# Side-chain changes in a minibinder for a YdhG-like domain-containing protein

The target is a YdhG-like domain-containing protein.

Target sequence: MTVVDDYISEFPEQTQSIMQQMRTIIHQEAPGVKEKISYGMPTFFTNGNLVHFAGYKKHIGFYPAPSAISQFEDQLKEYKYAKGSVQFPLNQPIPYDLIRKMVQFRVKESDL

Starting binder sequence: GEEEERELELAVRAIEELLVADFSGRVTDEGDRAILRVLEEAAPSMAPGNRRRAERLIAFIRAKLAQ

In silico complex, binder last:
Amino acid sequence: MTVVDDYISEFPEQTQSIMQQMRTIIHQEAPGVKEKISYGMPTFFTNGNLVHFAGYKKHIGFYPAPSAISQFEDQLKEYKYAKGSVQFPLNQPIPYDLIRKMVQFRVKESDL
Amino acid sequence: GEEEERELELAVRAIEELLVADFSGRVTDEGDRAILRVLEEAAPSMAPGNRRRAERLIAFIRAKLAQ
Repeated sequence: MTVVDDYISEFPEQTQSIMQQMRTIIHQEAPGVKEKISYGMPTFFTNGNLVHFAGYKKHIGFYPAPSAISQFEDQLKEYKYAKGSVQFPLNQPIPYDLIRKMVQFRVKESDL
Repeated sequence: GEEEERELELAVRAIEELLVADFSGRVTDEGDRAILRVLEEAAPSMAPGNRRRAERLIAFIRAKLAQ
């Protein structure tokens, strides 16, 4: 039972399932990544922070750092996004392949 | 409603500003205190779900500043 498990347990079942799948993808792409709660949300880190995500009422917030947002901007135009964040609505399919590619990019950028 | 969405946007912007500063290596106590002040002023009037989220972020920033 981890602090990330505790965080996820507070959400509706659909949101929990999505967050667990994102968590699985992050661990798959970043072997040895560690988990903590920072900024009030699940944070995945090695020597420094890699990515974060948070549950909201109607979307998932994904925080893959400004460099990943810039790198994948053409593929993010259908979503609400900002300098360091993107929102994935819960009433649409979650783009797990895109999330995986963004994590892969952050791993390469972080020399993992 | 619309007020709840504005409350959510404030919390999301606060997280955004904190993370951008952290990623760039430009975290400062002054910057953290500025974000903390905005959250502390808004949180008491937020709907319960948004208030809880803001309070968790407030606690995080306070702990960070106390180091």

All structures and effects described here are computed predictions, evaluated at the binding interface, and none has been measured.

1. The starting design is the current lead, and the first candidate adds Glu16Phe. Binder Glu16, in helix 1, hydrogen bonds to the backbone of target Lys83 and Gly84 and to Ser85, all in one loop. Predicted binding is far weaker, and the candidate cannot be placed reliably on the target. A bulky phenyl ring cannot make these hydrogen bonds, which probably accounts for the loss.

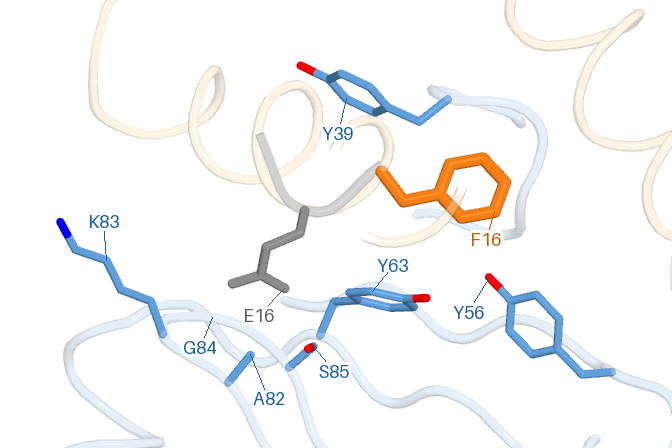
Glu16Phe overlaid on the lead's pose near target Lys83, Gly84 and Ser85, with the old side chain gray, the new one orange and target residues blue. Throughout, dashed lines are the polar contacts of just the one model drawn; the text counts only contacts that most of the models share.

2. Glu16Asp shortens the same binder side chain, which reaches target Lys83, Gly84 and Ser85, by one carbon. Predicted binding is about the same, so the current lead is retained. Asp16 hydrogen bonds to the backbone of Gly84 and Ser85 and to the Ser85 side chain. The loop appears to accept a carboxylate at either length.

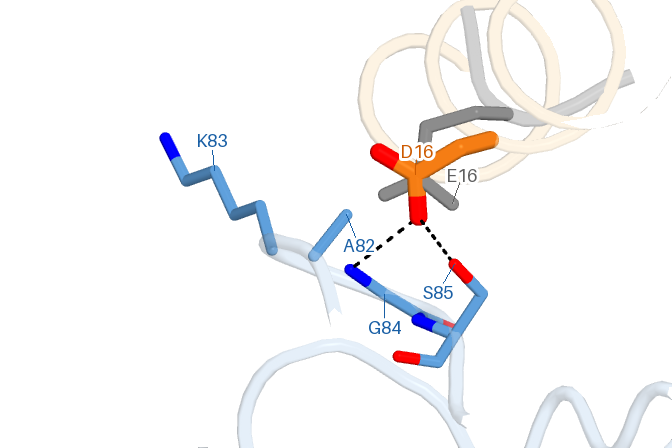
Glu16Asp beside target Ala82, Lys83, Gly84 and Ser85.

3. The mutation Ile15Leu alters a helix 1 residue that rests against target Met41 and Tyr63. The candidate is predicted to bind far more weakly, and no dependable bound arrangement emerges. Because the two side chains are equal in size and both hydrophobic, the position of the branch is the likely cause.

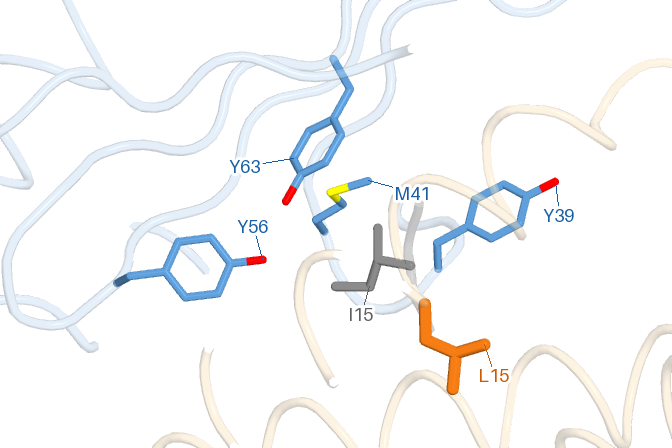
Ile15Leu superimposed on the lead's pose, with target Tyr39, Met41, Tyr56 and Tyr63.

4. In binder helix 3, Leu57 lies against target Tyr39, a loop residue, and Leu57Asn replaces it with an amide of similar outline. Predicted binding weakens. The binder's placement becomes uncertain, perhaps because a polar amide covers the aromatic ring less well than leucine does.

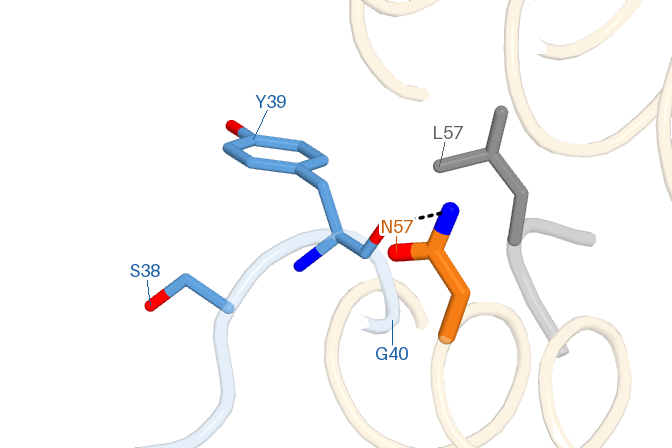
Leu57Asn next to target Ser38, Tyr39 and Gly40.

5. Phe60Met changes the binder residue one turn farther along helix 3, where the ring contacts target Ser38 and Tyr39. The result is weaker predicted binding, without a trustworthy model of the complex. Methionine is hydrophobic but flexible, and it may be a poor substitute for a flat, rigid ring against this loop.

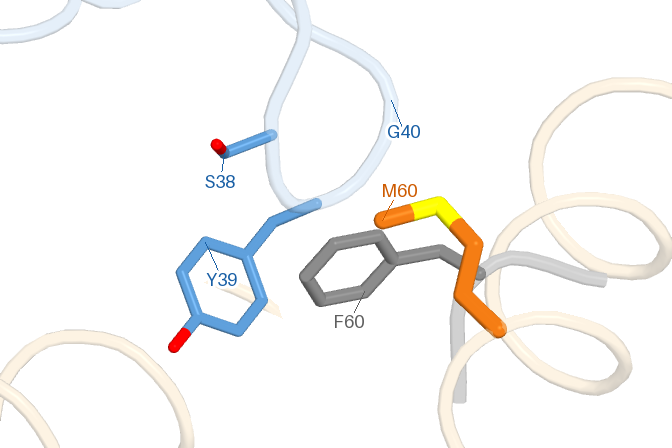
Phe60Met with target Ser38, Tyr39 and Gly40.

6. Val12Ile adds one carbon to a helix 1 side chain that leans on target Tyr56. Binding is predicted to be weaker. The candidate has no well-defined position on the target, so its contacts cannot be read, but there may be little spare room beside the tyrosine.

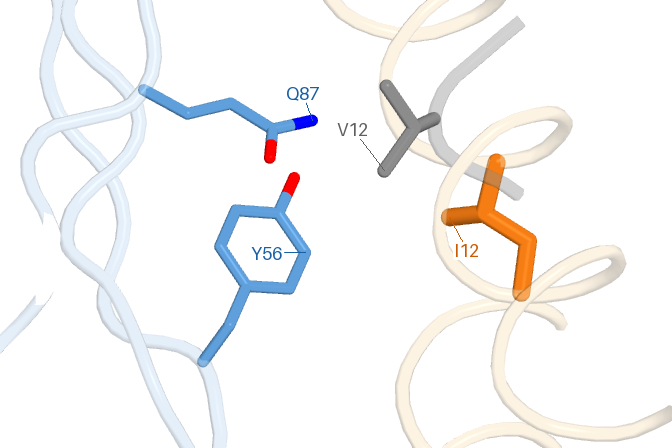
Val12Ile laid onto the lead's pose near target Tyr56 and Gln87.

7. Binder Val20, in helix 1, touches target Lys83, and Val20Trp puts the largest side chain in its place. Predicted binding is much weaker, and the starting design remains the current lead. The bound geometry is uncertain. One plausible explanation is that the indole crowds the target loop that binder Glu16 also engages.

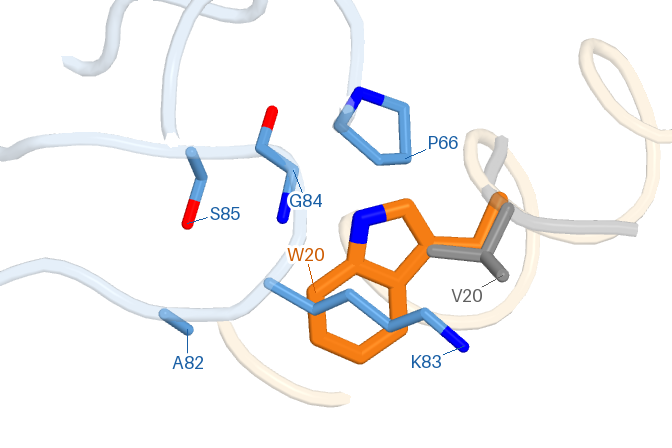
Val20Trp near target Pro66 and the stretch from Ala82 to Ser85.

8. Leu8Thr places a smaller, polar residue in helix 1, where leucine contacts target Tyr56. Predicted binding is far stronger, and this candidate becomes the current lead. Thr8 still rests on Tyr56, while salt bridges appear between binder Glu4 and target Lys57 and between binder Glu5 and target Lys58. The smaller side chain may let the start of the helix settle close enough for these charges to pair.

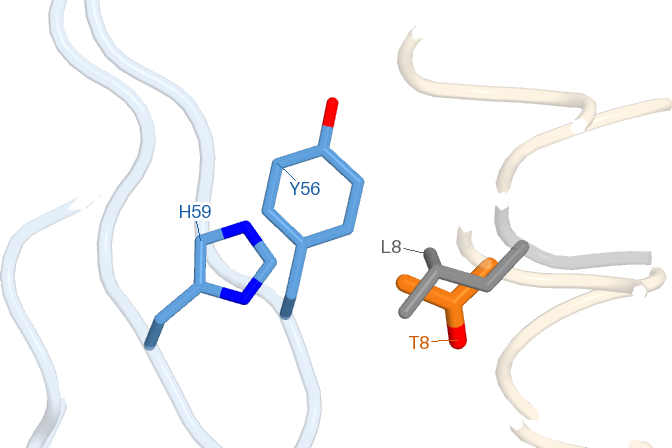
Leu8Thr beside target Tyr56 and His59.

9. With Thr8 carried forward, Leu19Arg changes a helix 1 residue that sits among target Tyr39, Met41, His52 and Tyr63. The candidate shows far weaker predicted binding and cannot be positioned with confidence. This largely aromatic patch probably has no good way to accommodate a long, charged side chain, which is costly to remove from water.

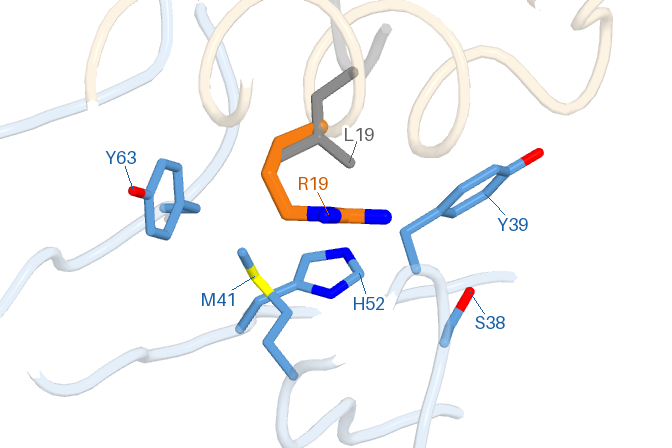
Leu19Arg among target Tyr39, Met41, His52 and Tyr63.

10. Leu57Ile moves the branch of the helix 3 side chain that covers target Tyr39. Predicted binding becomes much weaker. Ile57 only grazes the tyrosine, and binder Arg56 loses its contact with target Gly40, although binder Glu16 gains a hydrogen bond to the backbone of target Ser85. Taken with Leu57Asn, this suggests that the site needs both the shape and the nonpolar surface of leucine.

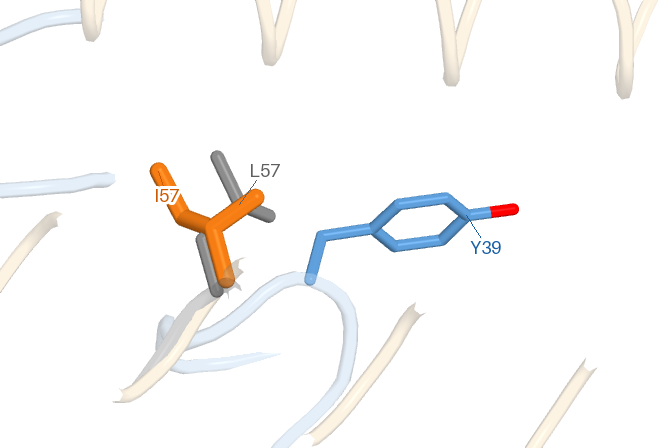
Leu57Ile and target Tyr39.

11. Ala11Ile enlarges a helix 1 residue that makes only glancing contact with target Tyr56. Predicted binding is stronger, so the mutation joins Leu8Thr in the current lead. Ile11 still scarcely reaches Tyr56, and binder Glu16 gains a hydrogen bond to the backbone of target Ser85. That bond also appears with Leu57Ile, so the contacts do not clearly explain the gain.

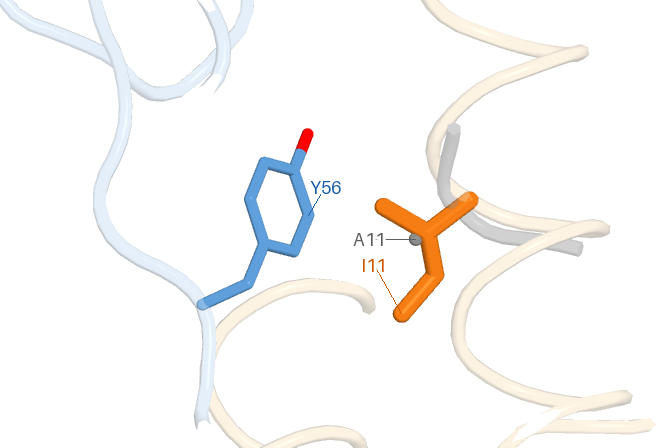
Ala11Ile near target Tyr56.

12. In the current lead, binder Leu19 contacts target Tyr39, His52 and Tyr63, and Leu19Ile exchanges it for its isomer. Predicted binding is essentially unchanged, and leucine is kept. Ile19 meets the same target residues. Set against the arginine result, this suggests that hydrophobic character matters more here than the exact branching.

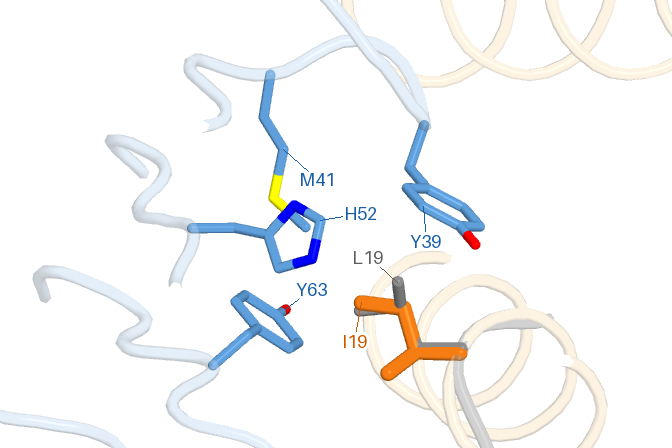
Leu19Ile with target Tyr39, Met41, His52 and Tyr63.

13. Glu16Asp is now made in the lead carrying Leu8Thr + Ala11Ile, where the glutamate hydrogen bonds to the backbone of target Lys83, Gly84 and Ser85 and to the Ser85 side chain. Stronger predicted binding makes this candidate the current lead. Asp16 gives up the Lys83 bond, keeps the others and lies against both Gly84 and Ser85. Elsewhere, binder Glu9 gains a hydrogen bond to target Gln87, and binder Phe23 gains contact with target Ser67. The shorter acid may seat helix 1 more closely. Since the same mutation is neutral in candidate 2, its benefit seems to depend on one or both of the earlier changes.

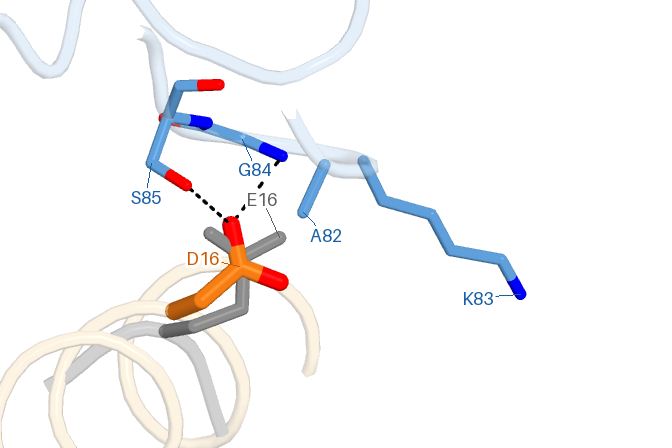
Glu16Asp at the target segment from Ala82 to Ser85.

14. Phe23Glu substitutes an acid for the helix 1 ring that spans target Ala65, Pro66 and Ser67. Predicted binding is weaker than that of the current lead. Glu23 retains only the Pro66 contact, and binder Asp16 no longer fits closely against target Ser85. A broad nonpolar ring probably covers the alanine and proline better than a carboxylate can.

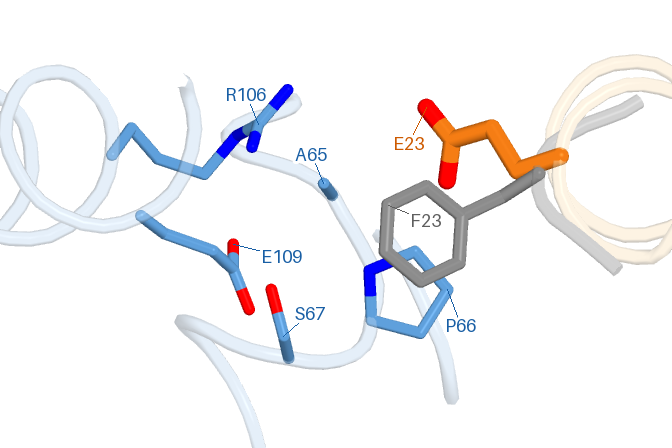
Phe23Glu near target Ala65, Pro66, Ser67, Arg106 and Glu109.

15. Phe60Tyr adds a hydroxyl to the helix 3 ring that meets target Ser38 and Tyr39. Predicted binding holds steady, and the mutation is not carried forward. Tyr60 keeps both contacts. Its tolerance, alongside the loss with methionine, supports the inference that the aromatic ring is what matters.

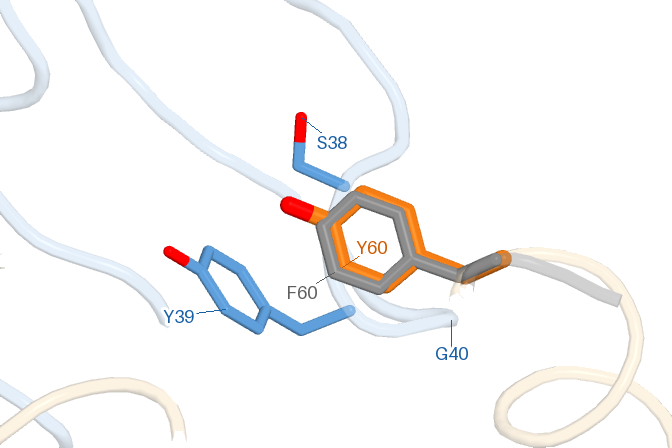
Phe60Tyr beside target Ser38, Tyr39 and Gly40.

16. Arg52His replaces a helix 3 residue that forms a salt bridge with Glu10, in a helix of the target. There is no appreciable change in predicted binding, so arginine stays. His52 hydrogen bonds to Glu10, while binder Arg56 loses contact with target Gly40. A polar partner may be enough here, perhaps because Arg56 also offers a positive charge near Glu10.

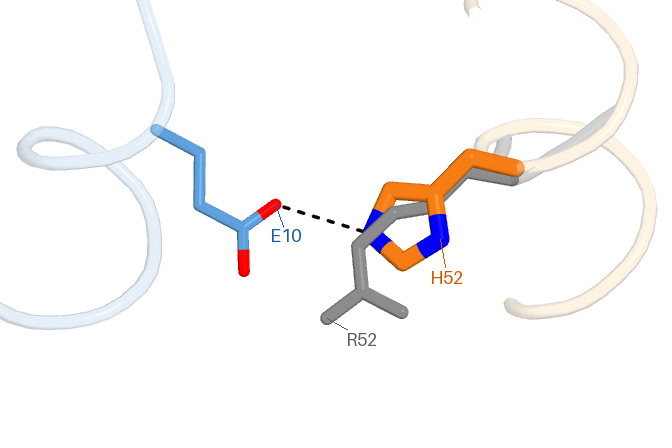
Arg52His and target Glu10.

17. Leu18Ile shifts the branch of a helix 1 side chain that presses against target Tyr39. Predicted binding is weaker, and the current lead stands. Ile18 still contacts Tyr39, and binder Asp22 now lies against that ring too, but close contact is lost between binder Asp16 and target Ser85 and between binder Phe23 and target Ser67. Branching nearer the backbone may nudge the helix away from those sites.

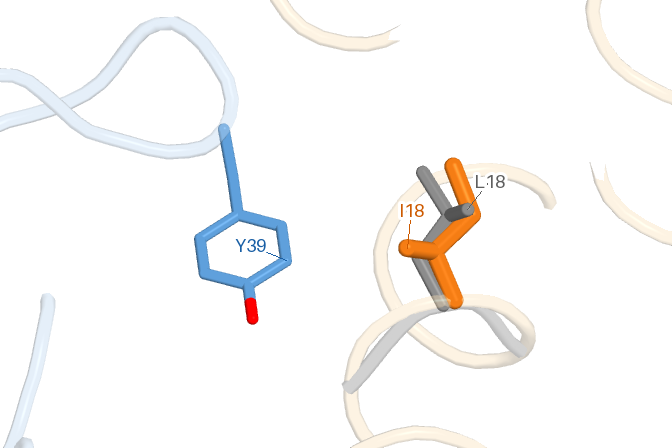
Leu18Ile next to target Tyr39.

The best design overall is candidate 13, Leu8Thr + Ala11Ile + Glu16Asp. Its interface is modelled with confidence, and its predicted binding is far stronger than that of the starting design.

Final binder sequence: GEEEERETELIVRAIDELLVADFSGRVTDEGDRAILRVLEEAAPSMAPGNRRRAERLIAFIRAKLAQ

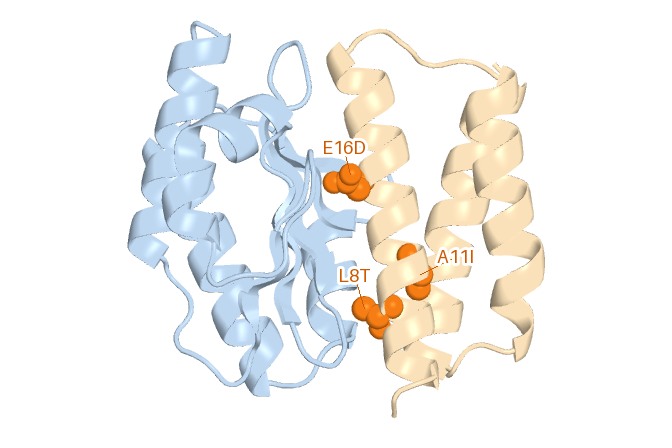
The final complex, with the target pale blue, the binder pale orange and the side chains of Leu8Thr + Ala11Ile + Glu16Asp as orange spheres.

For this target, the predictions favor a binder that covers Tyr39 and the neighboring Met41, His52 and Tyr63 with well-fitted hydrophobic side chains. On the binder, that means isoleucine at position 15, leucine at 18 and 57, leucine or isoleucine at 19, and an aromatic ring at 60. Phenylalanine at binder position 23 extends the interface over target Ala65, Pro66 and Ser67.

Around this center, the predictions favor compact side chains and matched polar groups. Binder Thr8 and Val12 suit target Tyr56, and binder Val20 suits target Lys83. The target loop at Gly84 and Ser85 calls for an acid at binder position 16, preferably aspartate once Thr8 and Ile11 are present, and Ile11 itself is favored for reasons the contacts leave open. In the final model, binder Glu4, Glu5 and Glu9 pair with target Lys57, Lys58 and Lys80, and binder Arg52 and Arg56 pair with target Glu10, although only position 52 is varied among these.

The changes to avoid, according to the predictions, are large rings at binder positions 16 and 20, extra bulk at 8 and 12, polar or charged replacements at 19, 23 and 57, and loss of the ring at 60. Even an exchange between leucine and isoleucine needs care, since it weakens predicted binding at positions 15, 18 and 57.